Q: The target is ribosome-recycling factor from Finegoldia magna: MSKQILKDMETKADKTLHALKEELKTVRAGRANPSILDNIMVEYYGTSTPLKQVATISAPEARLLTIQPWDKSIMKEIEKQIQASNLGITPSNDGTIIRLPFPQLTEDRRKELTKVVKEYGEKSKVTIRSIRRDFVDDAKKMEKNAEISEDELHVLLDDIQSLTDKLTKEIDNIVTDKETELMEI

The starting design is an antibody Fv: VH: EVQLVQSGPEVKKPGASIKVSCRASGYTFTNDRITWVRQAPGQGLEWMGWINPNNGITNSAQKFQGRVTMTTDTSTSTAYMEVRSLRSDDTAVYYCARTSLADIGDGGMEYWGQGTLVTVSS VL: DIVMTQSPLSLPVTLGQPASISCRSSRGLLFFFGFDSLNWFQQRPGQSPRRLIHNALFRDSGVPDRFSGSGSRTDFTLKISRVEAEDVGVYYCMQNREPPFTFGQGTKVEIK

How does it sit?

A: Every structure and binding outcome here is a computer prediction, not a measurement. Numbering runs sequentially along each chain. The heavy chain meets target residues 80 to 89, while light-chain CDR-L3 gathers around target N86. Light-chain CDR-L1 sets phenylalanines among the target's loops, and CDR-L2 lies against the helix carrying R109 to V116. This design is the first baseline.

Q: The first candidate is heavy-chain L101V, where the leucine only grazes target G88. How does it fare?

A: It comes out behind the baseline in the prediction. Valine still grazes G88. Light-chain F33 trades target R28 for F102, and light-chain F58 loses target V116, but the contacts offer no clear cause.

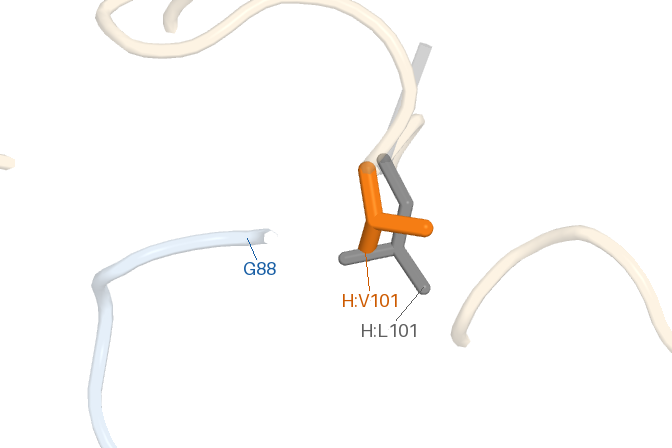
Heavy-chain L101V beside target G88, with the old side chain gray, the new one orange and target residues blue. In every panel, a dashed line is a polar contact in that particular model; some don't hold up in repeat predictions, and the text doesn't count them.

Q: What about heavy-chain R33L and N59F with light-chain R97H? The old residues hydrogen-bond, respectively, to the target backbone at Q83 and S85, to the backbone at A84, and to N86.

A: The prediction puts this candidate far behind, with no reliable binding pose. Leucine and phenylalanine cannot make those side-chain hydrogen bonds, which may matter, but no single replacement can be blamed.

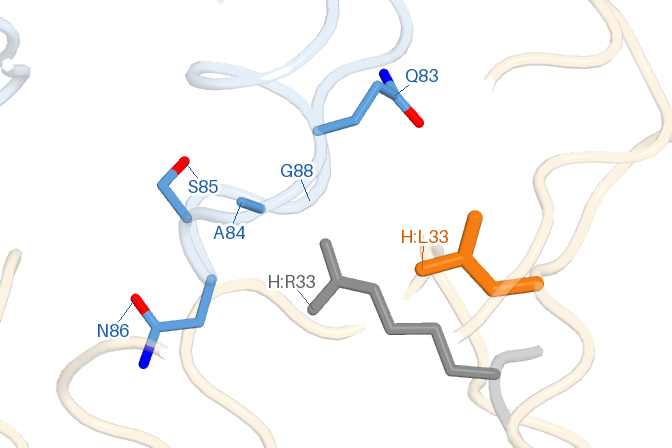
Heavy-chain R33L near target Q83, S85 and N86.

Q: And heavy-chain N59M alone, at the asparagine bonded to target A84's backbone?

A: That comes out behind in the prediction. Methionine merely brushes A84, and light-chain P99 loses target N86. An exposed backbone probably suits a short polar partner better than a hydrophobic one.

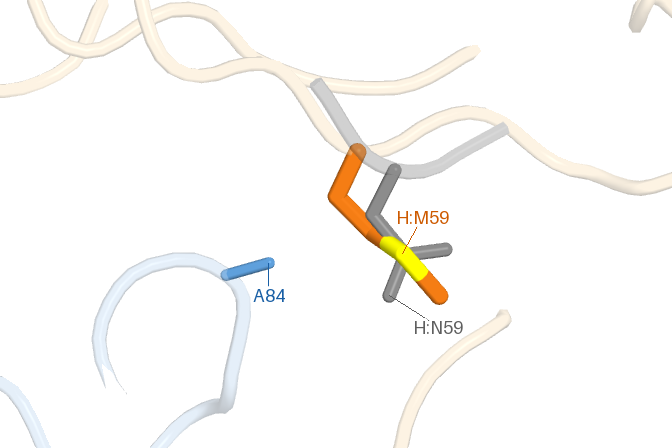
Heavy-chain N59M beside target A84.

Q: Light-chain F58 rests against target E112, K115 and V116. What does F58W do?

A: It falls far behind in the prediction, and no dependable pose emerges. The larger ring may not fit against this helix.

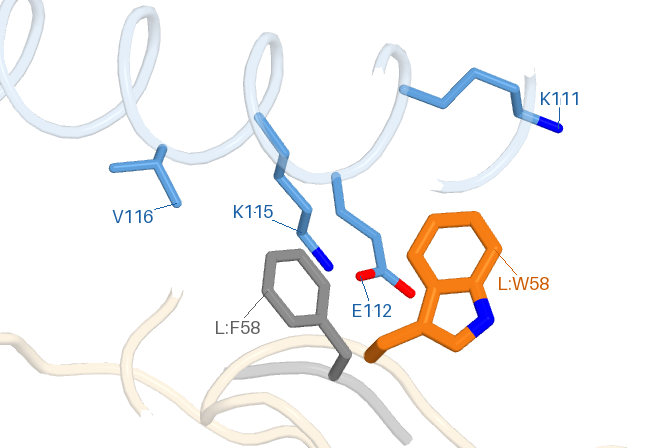
Light-chain F58W near target E112, K115 and V116.

Q: How about light-chain F58Y, against those same three residues?

A: Tyrosine also comes out far behind in the prediction, with its placement unresolved. Both replacements add size and a polar group, suggesting that this spot prefers a plain phenyl ring.

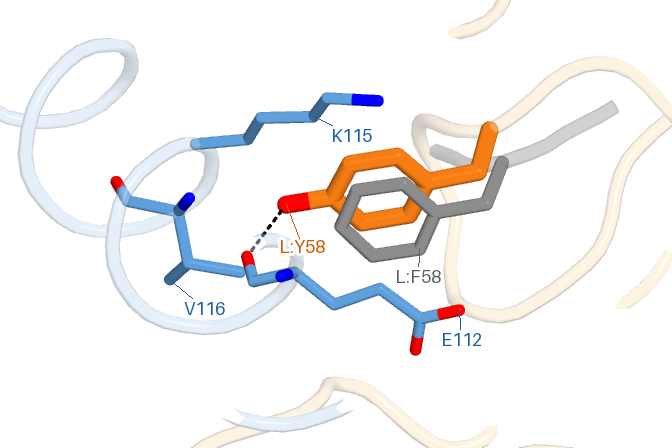
Light-chain F58Y near target E112, K115 and V116.

Q: Take heavy-chain R33Y and I104P. The arginine bonds to the target backbone at Q83 and S85, and the isoleucine lies against target I89 and P103.

A: In the prediction, the pair lands far behind, without a trustworthy pose. Losing arginine's hydrogen bonds could be responsible, as could proline constraining CDR-H3.

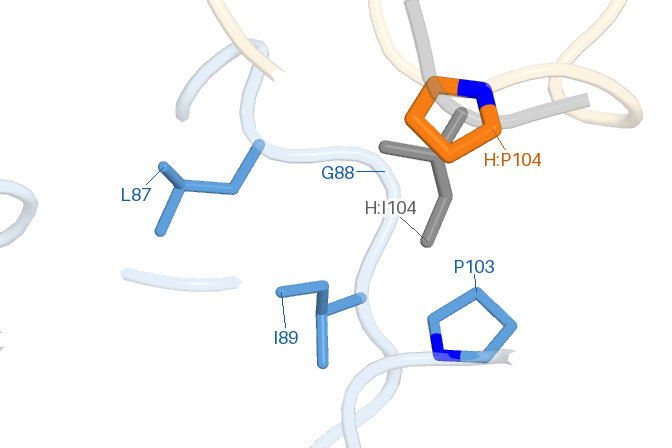
Heavy-chain I104P near target I89 and P103.

Q: What of heavy-chain R33K and T58K with light-chain F101L? The arginine holds that same backbone, the threonine skims target A84, and the phenylalanine contacts target N86.

A: This candidate comes out far behind in the prediction, its pose uncertain. Lysine keeps the charge but lacks arginine's spread of hydrogen-bond donors. That is only a possible cause, since heavy-chain R33 has never changed alone.

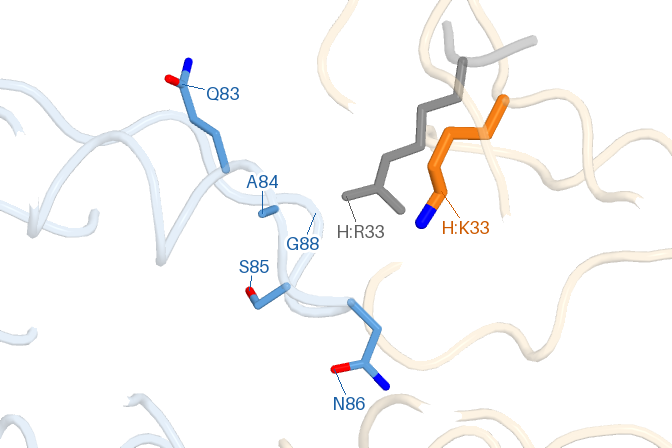
Heavy-chain R33K near target Q83, S85 and N86.

Q: Consider heavy-chain I57V and light-chain F35E. The isoleucine touches target K80, Q83 and A84, and the phenylalanine touches target R109, E112 and L113.

A: Together they come out far behind in the prediction, with no convincing pose. Valine shortens one contact, while glutamate puts a negative charge near target E112 and L113. Either could contribute.

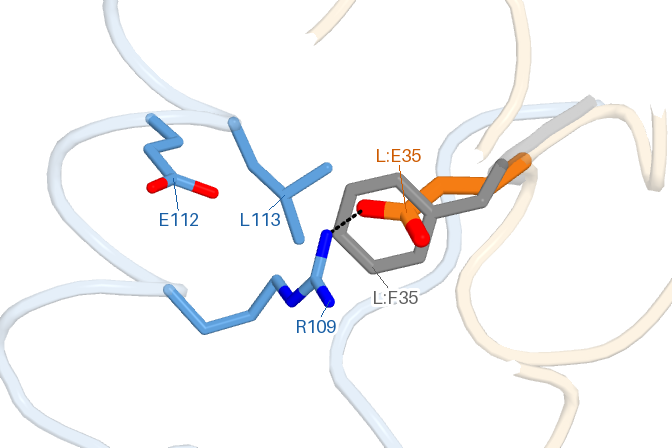
Light-chain F35E near target R109, E112 and L113.

Q: Now heavy-chain L101V, by target G88, joins light-chain F33Y and D36Q. The phenylalanine pairs backbones with target R28 and contacts R28, A29, G30, L105 and L113. The aspartate has no lasting contact.

A: This comes out ahead in the prediction, and all three enter the baseline. Tyrosine keeps the ring's contacts, valine still grazes G88, and glutamine brushes target Y120. Heavy-chain D103 gains a salt bridge to target R109, although heavy-chain N55 and light-chain N55 lose hydrogen bonds and light-chain F31 leaves target N86. The bridge may help. Because the valine alone fell behind, the light-chain replacements or the combination probably account for the gain.

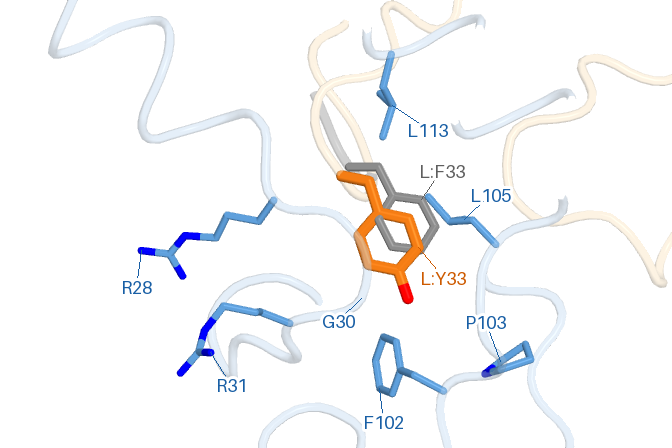
Light-chain F33Y among target R28, G30, L105 and L113.

Q: What happens with heavy-chain D103N and light-chain Y33K? The aspartate bridges to target R109, and the tyrosine sits between the target's R28 loop and L105 and L113.

A: The candidate drops far behind in the prediction and has no settled pose. It removes the bridge's negative charge and puts a positive one among leucines, so either loss is a plausible cause.

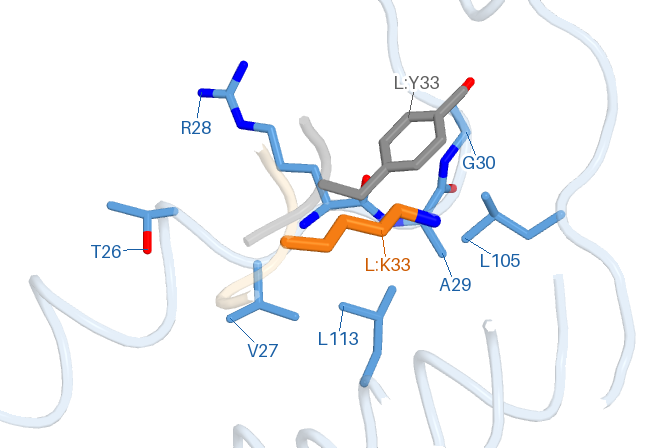
Light-chain Y33K, laid onto the baseline's pose, near target R28, L105 and L113.

Q: Light-chain G34 lightly touches target T26 and V27. How does G34D fare?

A: Far behind, in the prediction. Aspartate contacts target T26, V27 and R28 and bonds to R28's backbone. However, light-chain Y32's position, still a phenylalanine here, loses target L87, while light-chain Y33 and F58 lose target L113 and K115 respectively. Glycine probably allows a loop shape that seats the neighboring rings.

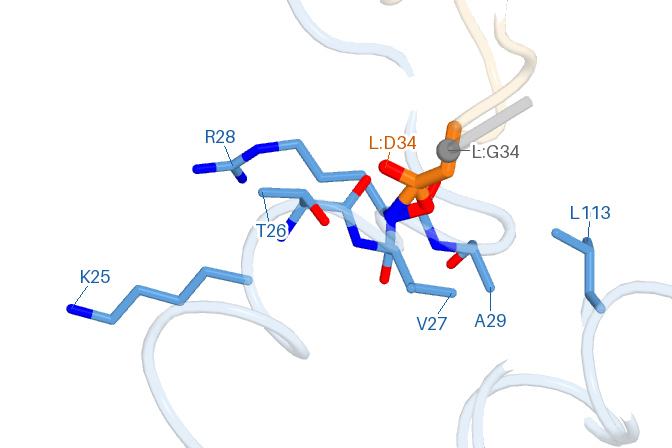
Light-chain G34D beside target T26, V27 and R28.

Q: What about light-chain F35E by itself? The ring now lies against target R109 and L113.

A: It comes out far behind in the prediction, with no reliable pose, so this replacement is enough to do harm. Despite the nearby arginine, the site seems to need nonpolar surface.

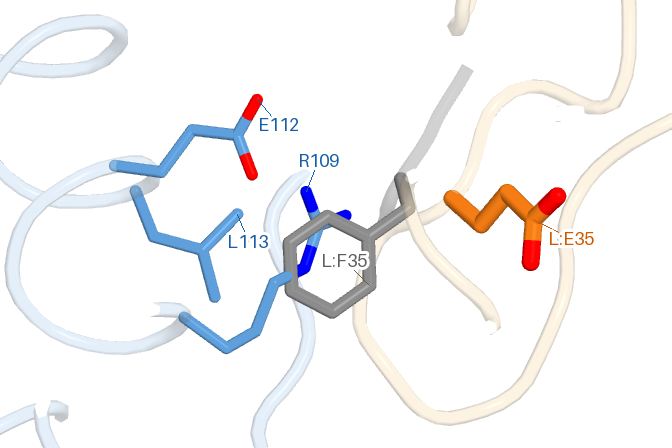
Light-chain F35E near target R109, E112 and L113.

Q: And light-chain F35Y, at that ring against target R109 and L113?

A: The prediction has it behind, though less severely. Tyrosine keeps L113 and bonds to target E112, but loses R109, and light-chain H54 loses its own bond to E112. The hydroxyl apparently displaces an existing partner while shifting the ring.

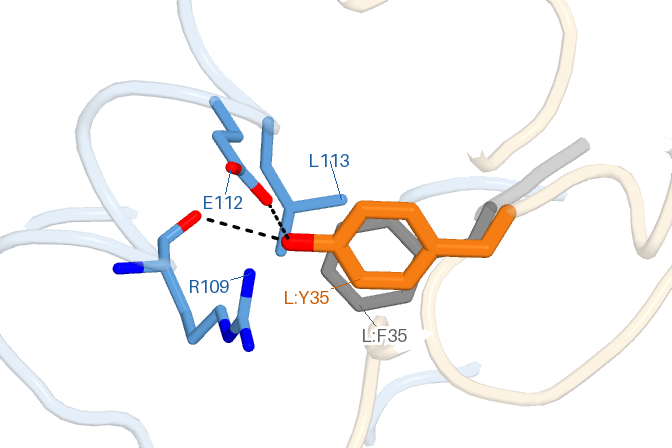
Light-chain F35Y near target R109, E112 and L113.

Q: Take light-chain F32Y and R97V. The phenylalanine contacts target I36, L87, I89 and F102, while the arginine now only skims target N39 and N86.

A: They come out ahead in the prediction, and both join the baseline. Tyrosine contacts target R28, N33 and I36 and bonds to the backbone of target R31 and N33. Valine grazes N86. Light-chain Y33 trades target L113 for F102, and light-chain E98 loses its bond to target N39. The new backbone bonds may help, but the two replacements cannot be separated.

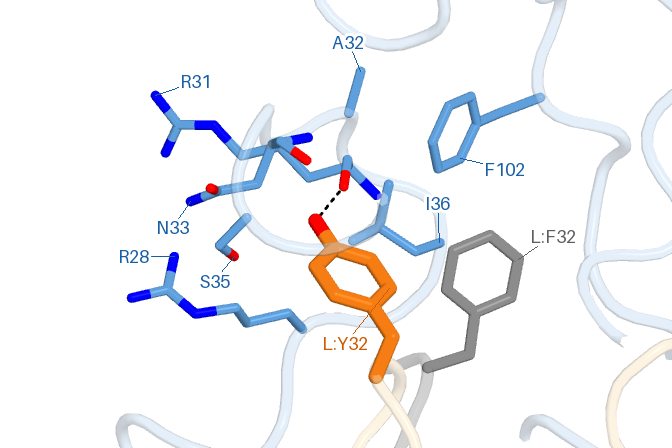
Light-chain F32Y near target R28, R31, N33 and I36.

Q: Light-chain L57 makes only glancing contact with target V116 and E119. What does L57Q do?

A: Glutamine comes out ahead in the prediction and is kept. It hydrogen-bonds to E119, whose carboxylate likely suits an amide better than a leucine. Heavy-chain D103 also gains a bond to target T106, light-chain Y32 reaches target F102, and light-chain Y33 pairs backbones with target A29.

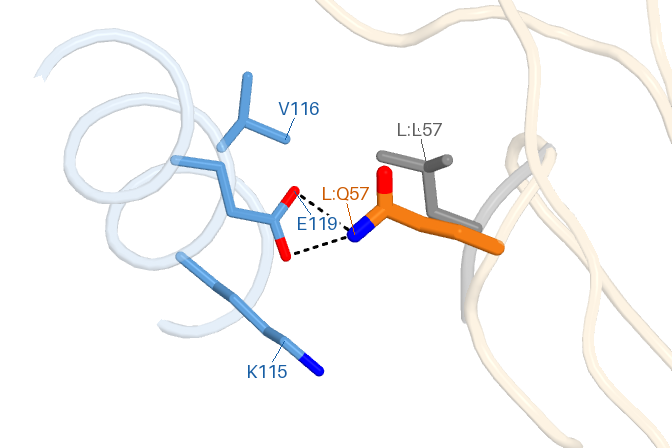
Light-chain L57Q near target V116 and E119.

Q: Which design is best overall?

A: That latest baseline, which comes out far ahead of the start in the prediction, with a confidently modelled interface. It carries heavy-chain L101V and light-chain F32Y, F33Y, D36Q, L57Q and R97V. Here light-chain Y32 bonds to the backbone of target L87 instead, so its exact partner is uncertain.

Its sequence is: VH: EVQLVQSGPEVKKPGASIKVSCRASGYTFTNDRITWVRQAPGQGLEWMGWINPNNGITNSAQKFQGRVTMTTDTSTSTAYMEVRSLRSDDTAVYYCARTSVADIGDGGMEYWGQGTLVTVSS VL: DIVMTQSPLSLPVTLGQPASISCRSSRGLLFYYGFQSLNWFQQRPGQSPRRLIHNAQFRDSGVPDRFSGSGSRTDFTLKISRVEAEDVGVYYCMQNVEPPFTFGQGTKVEIK

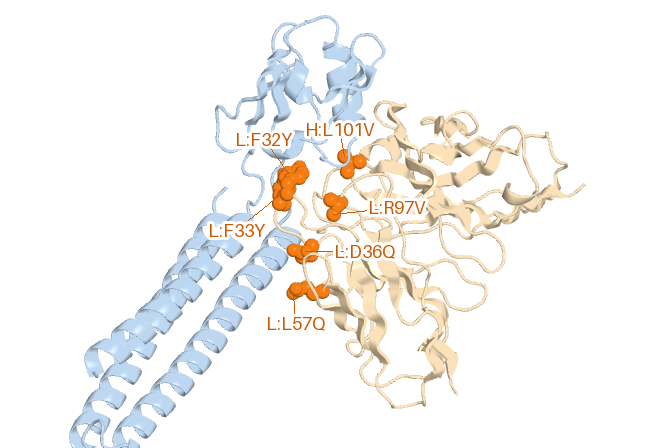
The final complex, with the target pale blue, the binder pale orange and side chains that differ from the start as orange spheres.

Q: What does this target want from a binder?

A: The predictions favor aromatic rings at light-chain 32 and 33 among the target's loops, with tyrosines in the best design, and glycine beside them at 34. Along the helix, they favor phenylalanine at light-chain 35 and 58 and glutamine at light-chain 57, facing target E119.

Heavy-chain N59 suits the backbone at target A84. With less certainty, the predictions support keeping heavy-chain R33 near target N86, heavy-chain I104 against target P103, and heavy-chain D103 opposite target R109.

They disfavor acidic side chains at light-chain 34 and 35, tyrosine at light-chain 35, larger rings at light-chain 58, and hydrophobic residues at heavy-chain 59. A new hydrogen bond seems worthwhile only when the surrounding packing survives.